# Substitutions in a nanobody modelled against a TonB C-terminal domain

The target is a bacterial TonB C-terminal domain-containing protein.

Target sequence: MLRHPDIQYFVLLKRVFKTTFDPIGALRAAFTNNQITRGSVETVLGVTLDAKGNLAELFVFKSSGISEYDQETLRTIRASAPFSTPPQKLLDAEGVIRMSWTFTVYL

Starting nanobody, numbered sequentially along the chain: QVQLQESGGGLVQAGGSLRLSCAASGSTSGIRRMDWDRQAPGKQRELVATITSDGSTDYADSVKGRFTISRDNAKNTVYLQMNSLKPEDTAVYYCNAAVSISPGIFRRYWGQGTQVTVSS

Predicted structure:
Amino acid sequence: MLRHPDIQYFVLLKRVFKTTFDPIGALRAAFTNNQITRGSVETVLGVTLDAKGNLAELFVFKSSGISEYDQETLRTIRASAPFSTPPQKLLDAEGVIRMSWTFTVYL
Amino acid sequence: QVQLQESGGGLVQAGGSLRLSCAASGSTSGIRRMDWDRQAPGKQRELVATITSDGSTDYADSVKGRFTISRDNAKNTVYLQMNSLKPEDTAVYYCNAAVSISPGIFRRYWGQGTQVTVSS
């Protein structure tokens, strides 16, 4: 589906998220409370941007099972807004781009 | 390409119950999330209940404790059990699906809606 020029848009967003995402506090709290039972922690978010790069929709597709970790992933998206203008070819019939973003930490 | 068909709406007395169904057909394996939204006359559409593919659920504050969303994966059907109905629950109820269509991209598909009318 995506071509090389369109991949650059997602690379830019990933860099912003990596700079903003700070899961250490949530992971320490979860570890202290015996909430970590797997080798990784993962949240999948739905992220919708309008044609100007404004955040239009944000929700959880898949919870990590750790409320604080999920909240940090949501904070990361909100704090990164507004985003660079999406390429027009990525906009759907409603004029938005609907993305899923996975936040994984390996332990 | 997902098609959604709602059913189960109707007229009910306050305090009564209804169960809405949303049957999904087409390319249903990519469905990541199913929502029930509602829109009352003269009001903006609001999210009522959601269920993700991993089974997690969430509800608007106005319906918590009265409405329950559930899923039957074998039938590709999502239900909204609405108990203790109030006149303010009167609205057109819409099912919609967030569907993964490629890595990192999803689409939303909407049903036509089903009318729920709660009389006092």
């Amino acid at each position: 589906m995506l071509r090389h020029p369109d991949i650059q848009y997602f690379v830019l967003l990933k860099r912003v998220f990596k700079t903003t995402f700070d899961p250490i506090g949530a992971l320490r709290a979860a570890f202290t409370n015996n909430q970590i039972t797997r080798g990784s922690v993962e949240t999948v978010l739905g992220v919708t941007l309008d044609a100007k790069g404004n955040l239009a929709e944000l929700f959880v597709f898949k919870s990590s099972g750790i409320s604080e970790y999920d909240q940090e992933t949501l904070r990361t998206i909100r704090a990164s807004a507004p985003f660079s203008t999406p390429p027009q070819k990525l906009l759907d019939a409603e004029g938005v781009i609907r993305m899923s973003w996975t936040f994984t930490v390996y332990l | 390409q997902v098609q959604l068909q709602e059913s189960g709406g109707g007229l009910v007395q306050a305090g009564g119950s209804l169960r809405l169904s949303c049957a999904a057909s087409g390319s249903t394996s990519g469905i990541r999330r199913m929502d029930w939204d509602r829109q009352a006359p003269g009001k903006q559409r609001e999210l009522v209940a959601t269920i993700t593919s991993d089974g997690s659920t969430d509800y608007a504050d106005s319906v918590k404790g009265r409405f329950t969303i559930s899923r039957d994966n074998a039938k590709n059907t999502v239900y909204l059990q609405m108990n203790s109905l109030k006149p303010e629950d009167t609205a057109v109820y819409y099912c919609n699906a967030a569907v993964s269509i490629s890595p990192g991209i999803f689409r939303r598909y909407w049903g036509q809606g089903t009318q729920v009318t709660v009389s006092s």

All structures and outcomes here were computed rather than measured.

## 1. I101V+G104Y

In the binder's CDR3, I101 had no stable target contact, and G104 made a backbone hydrogen bond with target S100. Taken together, I101V+G104Y appeared to favor predicted binding, and both substitutions were carried forward. V101 still lacked stable contacts, while Y104 kept the bond and lay against target F10 and W101. Filling this aromatic patch may have helped, although neither substitution was tested alone.

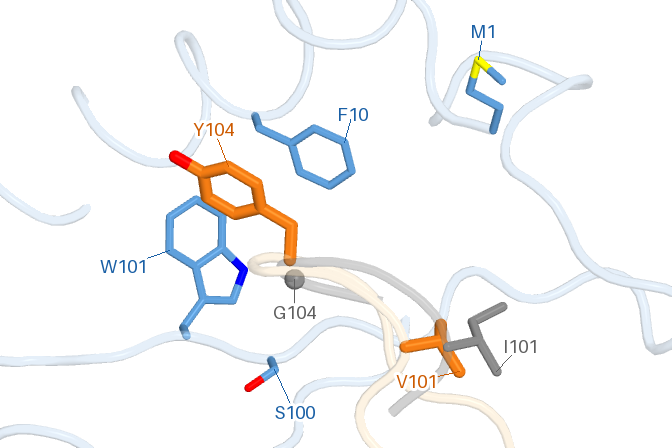
I101V+G104Y near target F10, S100 and W101, with old side chains gray, new ones orange and target residues blue. Each close-up shows one of several predicted models, with close polar atoms joined by dashes; the text counts only contacts that most of the models share.

## 2. Y104D

This substitution replaced the ring touching target F10 and W101 with a small acid. Versus the best design so far, Y104D was predicted to bind about equally well and was not adopted. D104 lost W101 but kept F10 and the backbone bond, suggesting that the ring was dispensable.

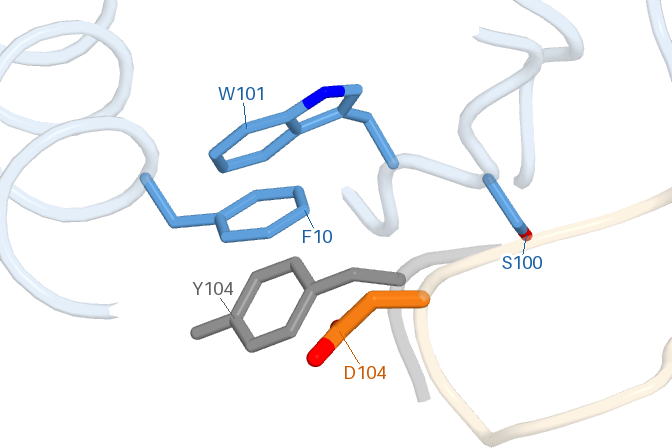
Y104D beside target F10, S100 and W101.

## 3. Y104L+R108K

Y104 rested on target F10 and W101, while R108, also in CDR3, formed a salt bridge with target E57 and leaned on the like-charged target R98. With Y104L+R108K, predicted binding persisted essentially unchanged, and neither was kept. Leucine gave up only W101, and lysine reproduced the arginine's contacts, consistent with their shared charge.

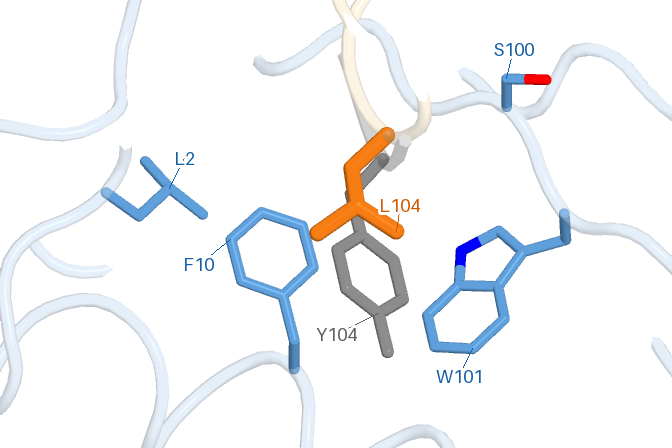
Y104L beside target L2, F10, S100 and W101.

## 4. R33I+F106R

R33, in CDR1, touched target F59 and F61. F106, in CDR3, nestled among target G46, F59, F61, R98 and M99 and shared a backbone hydrogen bond with R98. The binder carrying R33I+F106R showed a large loss of predicted affinity and was discarded. No reliable pose emerged. A positive charge in this largely nonpolar site was a plausible cause, but shortening residue 33 may also have mattered.

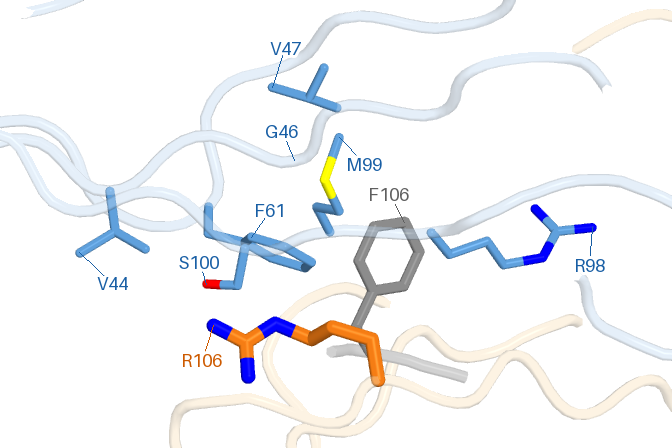
F106R overlaid on the earlier design's pose, near target G46, F61, R98 and M99.

## 5. I105D+R108Y

I105, in CDR3, touched target F10 and I97, and R108 paired with target E57. As a pair, I105D+R108Y appeared to disfavor predicted binding strongly and was dropped. The variant could not be placed confidently on the target. Burying an acid against nonpolar side chains would be costly, though the tyrosine's share was unknown.

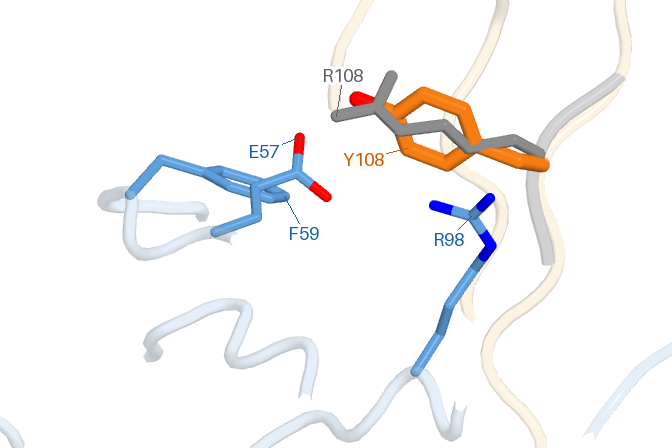
R108Y overlaid on the earlier design's pose, near target E57, F59 and R98.

## 6. R32K+F106N

R32, in CDR1, lay against target F61, and F106 occupied the site around target F59, F61 and M99. Versus the best design so far, R32K+F106N was predicted to bind worse and was rejected. K32 retained F61. N106 lost its packing against target G46, F59 and M99 but added hydrogen bonds to S100 and the M99 backbone, while binder R33 gained a salt bridge with target E57. These polar gains probably could not replace the ring, although lysine's effect was not separated.

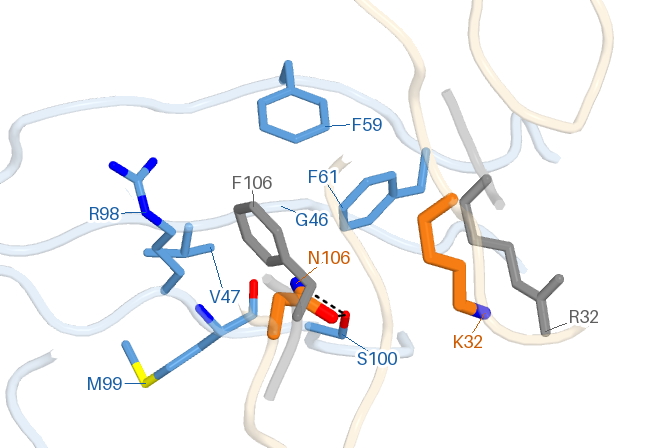
R32K+F106N near target F59, F61, R98, M99 and S100.

## 7. D54F+Y104V

D54, in CDR2, only grazed target K62 and S63, while Y104 touched target F10 and W101. For D54F+Y104V, predicted binding stayed about level, and neither was retained. F54 reached target F61 and K62, and V104 lost W101. Either both changes mattered little or their effects cancelled.

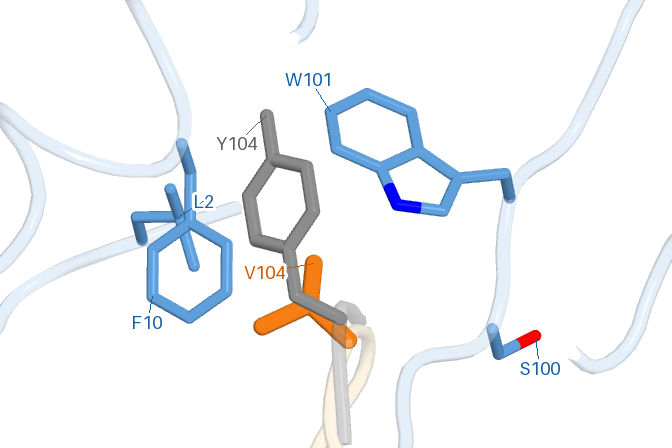
Y104V beside target L2, F10, S100 and W101.

## 8. A98I+Y104N

Binder A98, in CDR3, sat against target F61, and Y104 against target F10 and W101. The binder carrying A98I+Y104N showed a steep fall in predicted affinity and was set aside. I98 additionally reached target F59. N104 lost W101, but it and binder P103 each added a hydrogen bond to target S100, while binder I105 lost target I97. Since position 104 had tolerated aspartate, the bulkier isoleucine was the likelier culprit, perhaps by displacing the loop.

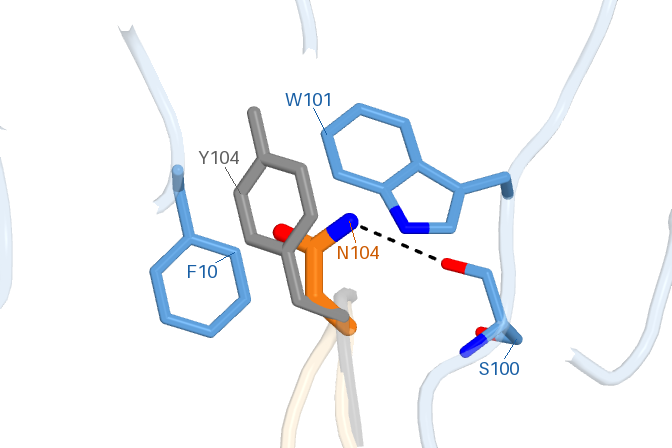
Y104N beside target F10, S100 and W101.

## 9. F106W

F106 touched target G46, F59, F61, R98 and M99. Taken on its own, F106W appeared to favor predicted binding and was carried forward. W106 traded the G46 contact for S100, kept the backbone bond with R98 and added a hydrogen bond to the M99 backbone. Tryptophan probably suited the site because it combined a broad aromatic face with a hydrogen-bond donor, whereas asparagine had offered the bonding without the surface.

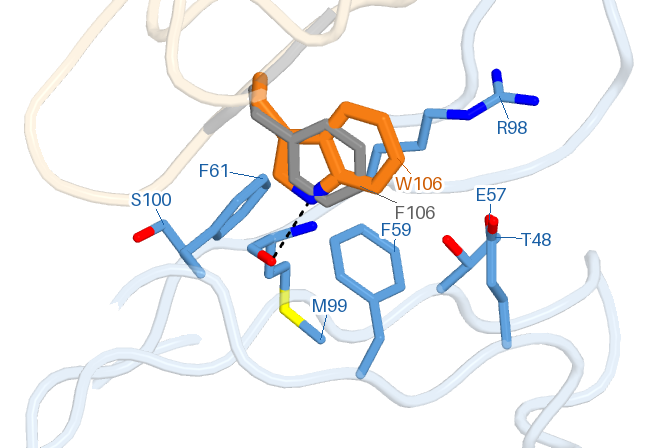
F106W among target F59, F61, R98, M99 and S100.

## 10. R108H

R108 formed the salt bridge with target E57 while lying close to target R98. Versus the best design so far, R108H was predicted to bind about as well and was not kept. Histidine still touched R98 but lost both the salt bridge and the like-charge encounter, so attraction and repulsion may have roughly balanced here.

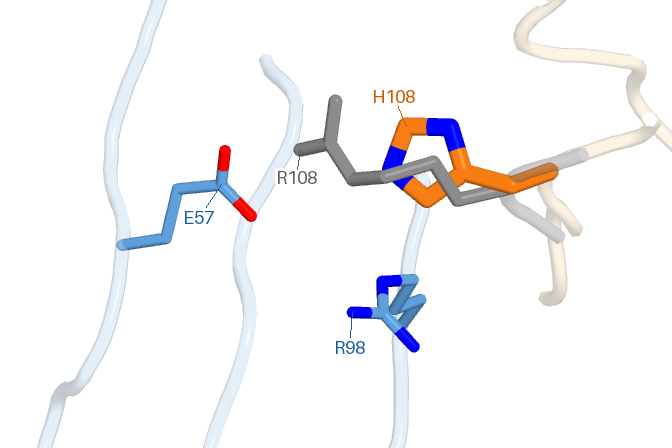
R108H beside target E57 and R98.

## 11. R32L+R108K

R32 touched target F61, and R108 contacted target E57 and R98. With R32L+R108K, predicted binding improved, and both joined the best design so far. L32 stayed on F61, while K108 remained against R98 without the salt bridge. Lysine had appeared in a neutral variant earlier, so leucine was the likelier contributor, perhaps covering the ring without bringing a charge into the interface. No variant isolated it.

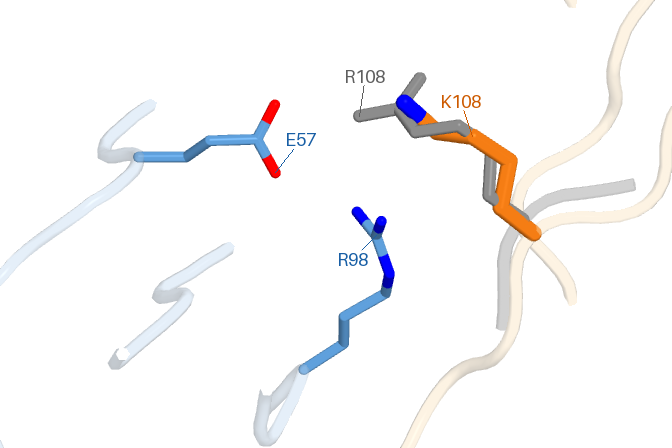
R108K beside target E57 and R98.

## 12. L32V+Y104W

L32 rested on target F61, and Y104 on target F10 and W101. The binder carrying L32V+Y104W showed a loss of predicted affinity and was not adopted. V32 still touched F61, W104 lost W101, and binder K108 formed a salt bridge with target E57. Earlier variants had shed W101 without penalty, so the cause may have been valine's shorter reach or tryptophan's bulk.

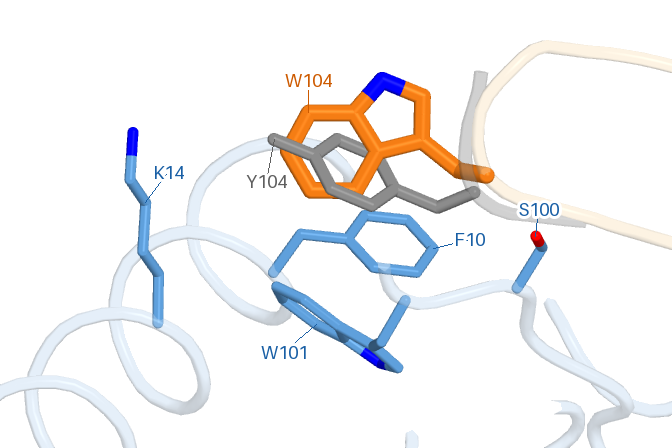
Y104W near target F10, K14, S100 and W101.

## 13. Y104Q+I105A

Y104 and I105 both touched target F10, and reached target W101 and I97, respectively. Taken together, Y104Q+I105A appeared to disfavor predicted binding and was rejected. Q104 kept only its backbone bond, and A105 merely brushed target R98, M99 and S100. Leaving F10 and I97 uncovered probably outweighed the salt bridge that binder K108 gained with target E57.

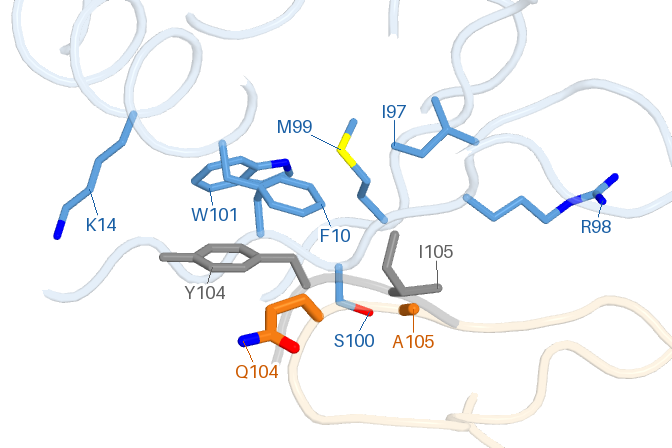
Y104Q+I105A near target F10, I97, S100 and W101.

## 14. L32F+Y104M

L32 lay against target F61, and Y104 spanned target F10 and W101. Versus the best design so far, L32F+Y104M was predicted to bind far worse and was discarded. M104 preserved the tyrosine's contacts, F32 touched target S100 as well as F61, and binder K108 paired with target E57. The contacts did not explain the decline, though crowding by F32 was a possibility.

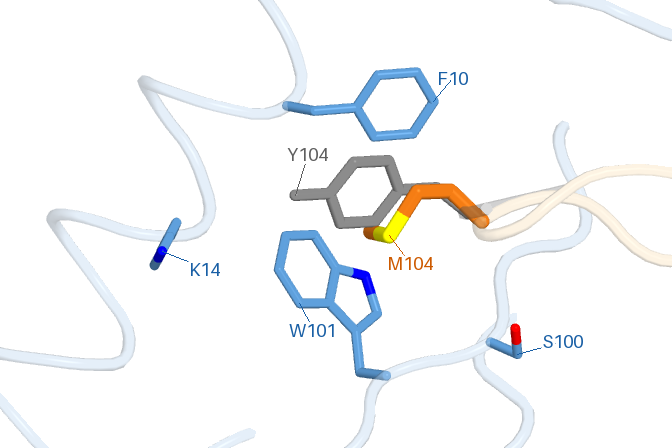
Y104M near target F10, K14, S100 and W101.

## 15. Y104F

This substitution removed the hydroxyl from the ring lying against target F10 and W101. With Y104F, predicted binding remained about the same, and tyrosine was retained. F104 kept both contacts and the backbone bond with target S100, suggesting that the hydroxyl contributed little.

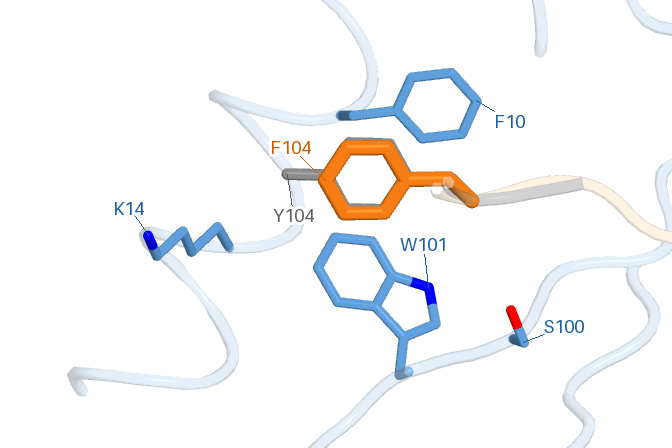
Y104F near target F10, K14, S100 and W101.

## 16. L32T+R33P

L32 and R33 together covered target F61, and R33 also reached target F59. The binder carrying L32T+R33P showed a large drop in predicted affinity and was abandoned. Its position on the target was uncertain. Both new side chains offered less surface to these rings, and proline may also have distorted CDR1.

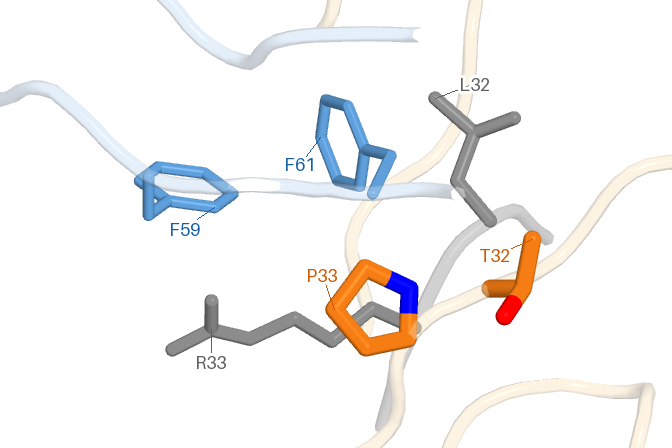
L32T+R33P overlaid on the earlier design's pose, near target F59 and F61.

## 17. A98P+Y104F

Binder A98 touched target F61, and Y104 touched target F10 and W101. As a pair, A98P+Y104F appeared to disfavor predicted binding sharply and was not kept. Both new residues preserved the old contacts, which therefore offered no explanation. Because Y104F alone had been neutral, the loss pointed to proline, which lacks an amide hydrogen and may have strained the base of CDR3.

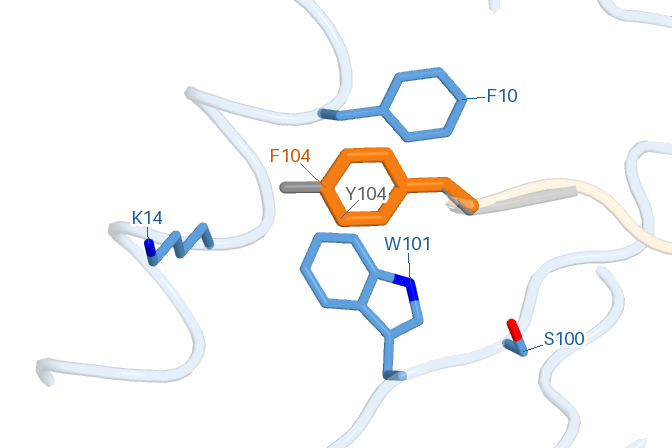
Y104F near target F10, K14, S100 and W101.

## What the target wants from a binder

The best design overall was variant 11, carrying R32L+I101V+G104Y+F106W+R108K. It was predicted to bind far better than the starting nanobody, with a confidently modelled interface.

Final sequence: QVQLQESGGGLVQAGGSLRLSCAASGSTSGILRMDWDRQAPGKQRELVATITSDGSTDYADSVKGRFTISRDNAKNTVYLQMNSLKPEDTAVYYCNAAVSVSPYIWRKYWGQGTQVTVSS

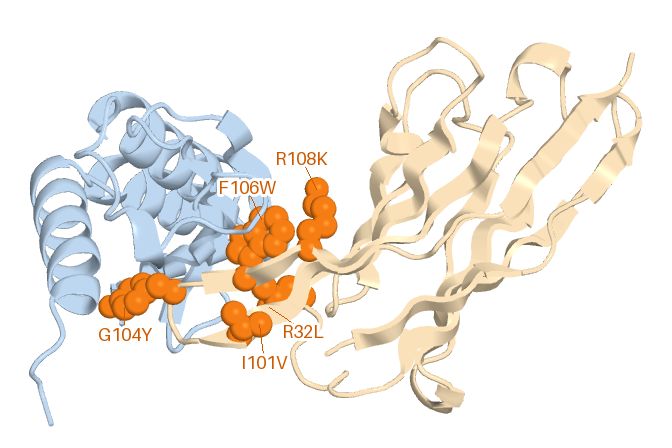
The final complex, with the target pale blue, the binder pale orange and side chains that differ from the start as orange spheres.

The predictions favored a binder that covered the target's exposed rings while CDR3 positions 104 and 106 made backbone hydrogen bonds with target S100 and R98. At binder position 106, they favored tryptophan, a large aromatic residue able to touch target F59 and F61 and bond to the M99 backbone. Binder L32, R33, T52 and A98 also gathered around target F61. Here the preferred combination had a medium-sized aliphatic residue at 32, a long arginine at 33 and a small alanine at 98. Nonpolar I105 covered target F10 and I97, although most of these preferences rested on paired substitutions.

Binder position 104 accepted aromatic, aliphatic and acidic side chains, and position 108 did not need its salt bridge with target E57. The predictions argued against polar or charged residues at 106, a small or acidic residue at 105, proline or added bulk at 98, and replacing R33 with isoleucine or proline. Added polar contacts did not rescue variants that had given up nonpolar packing.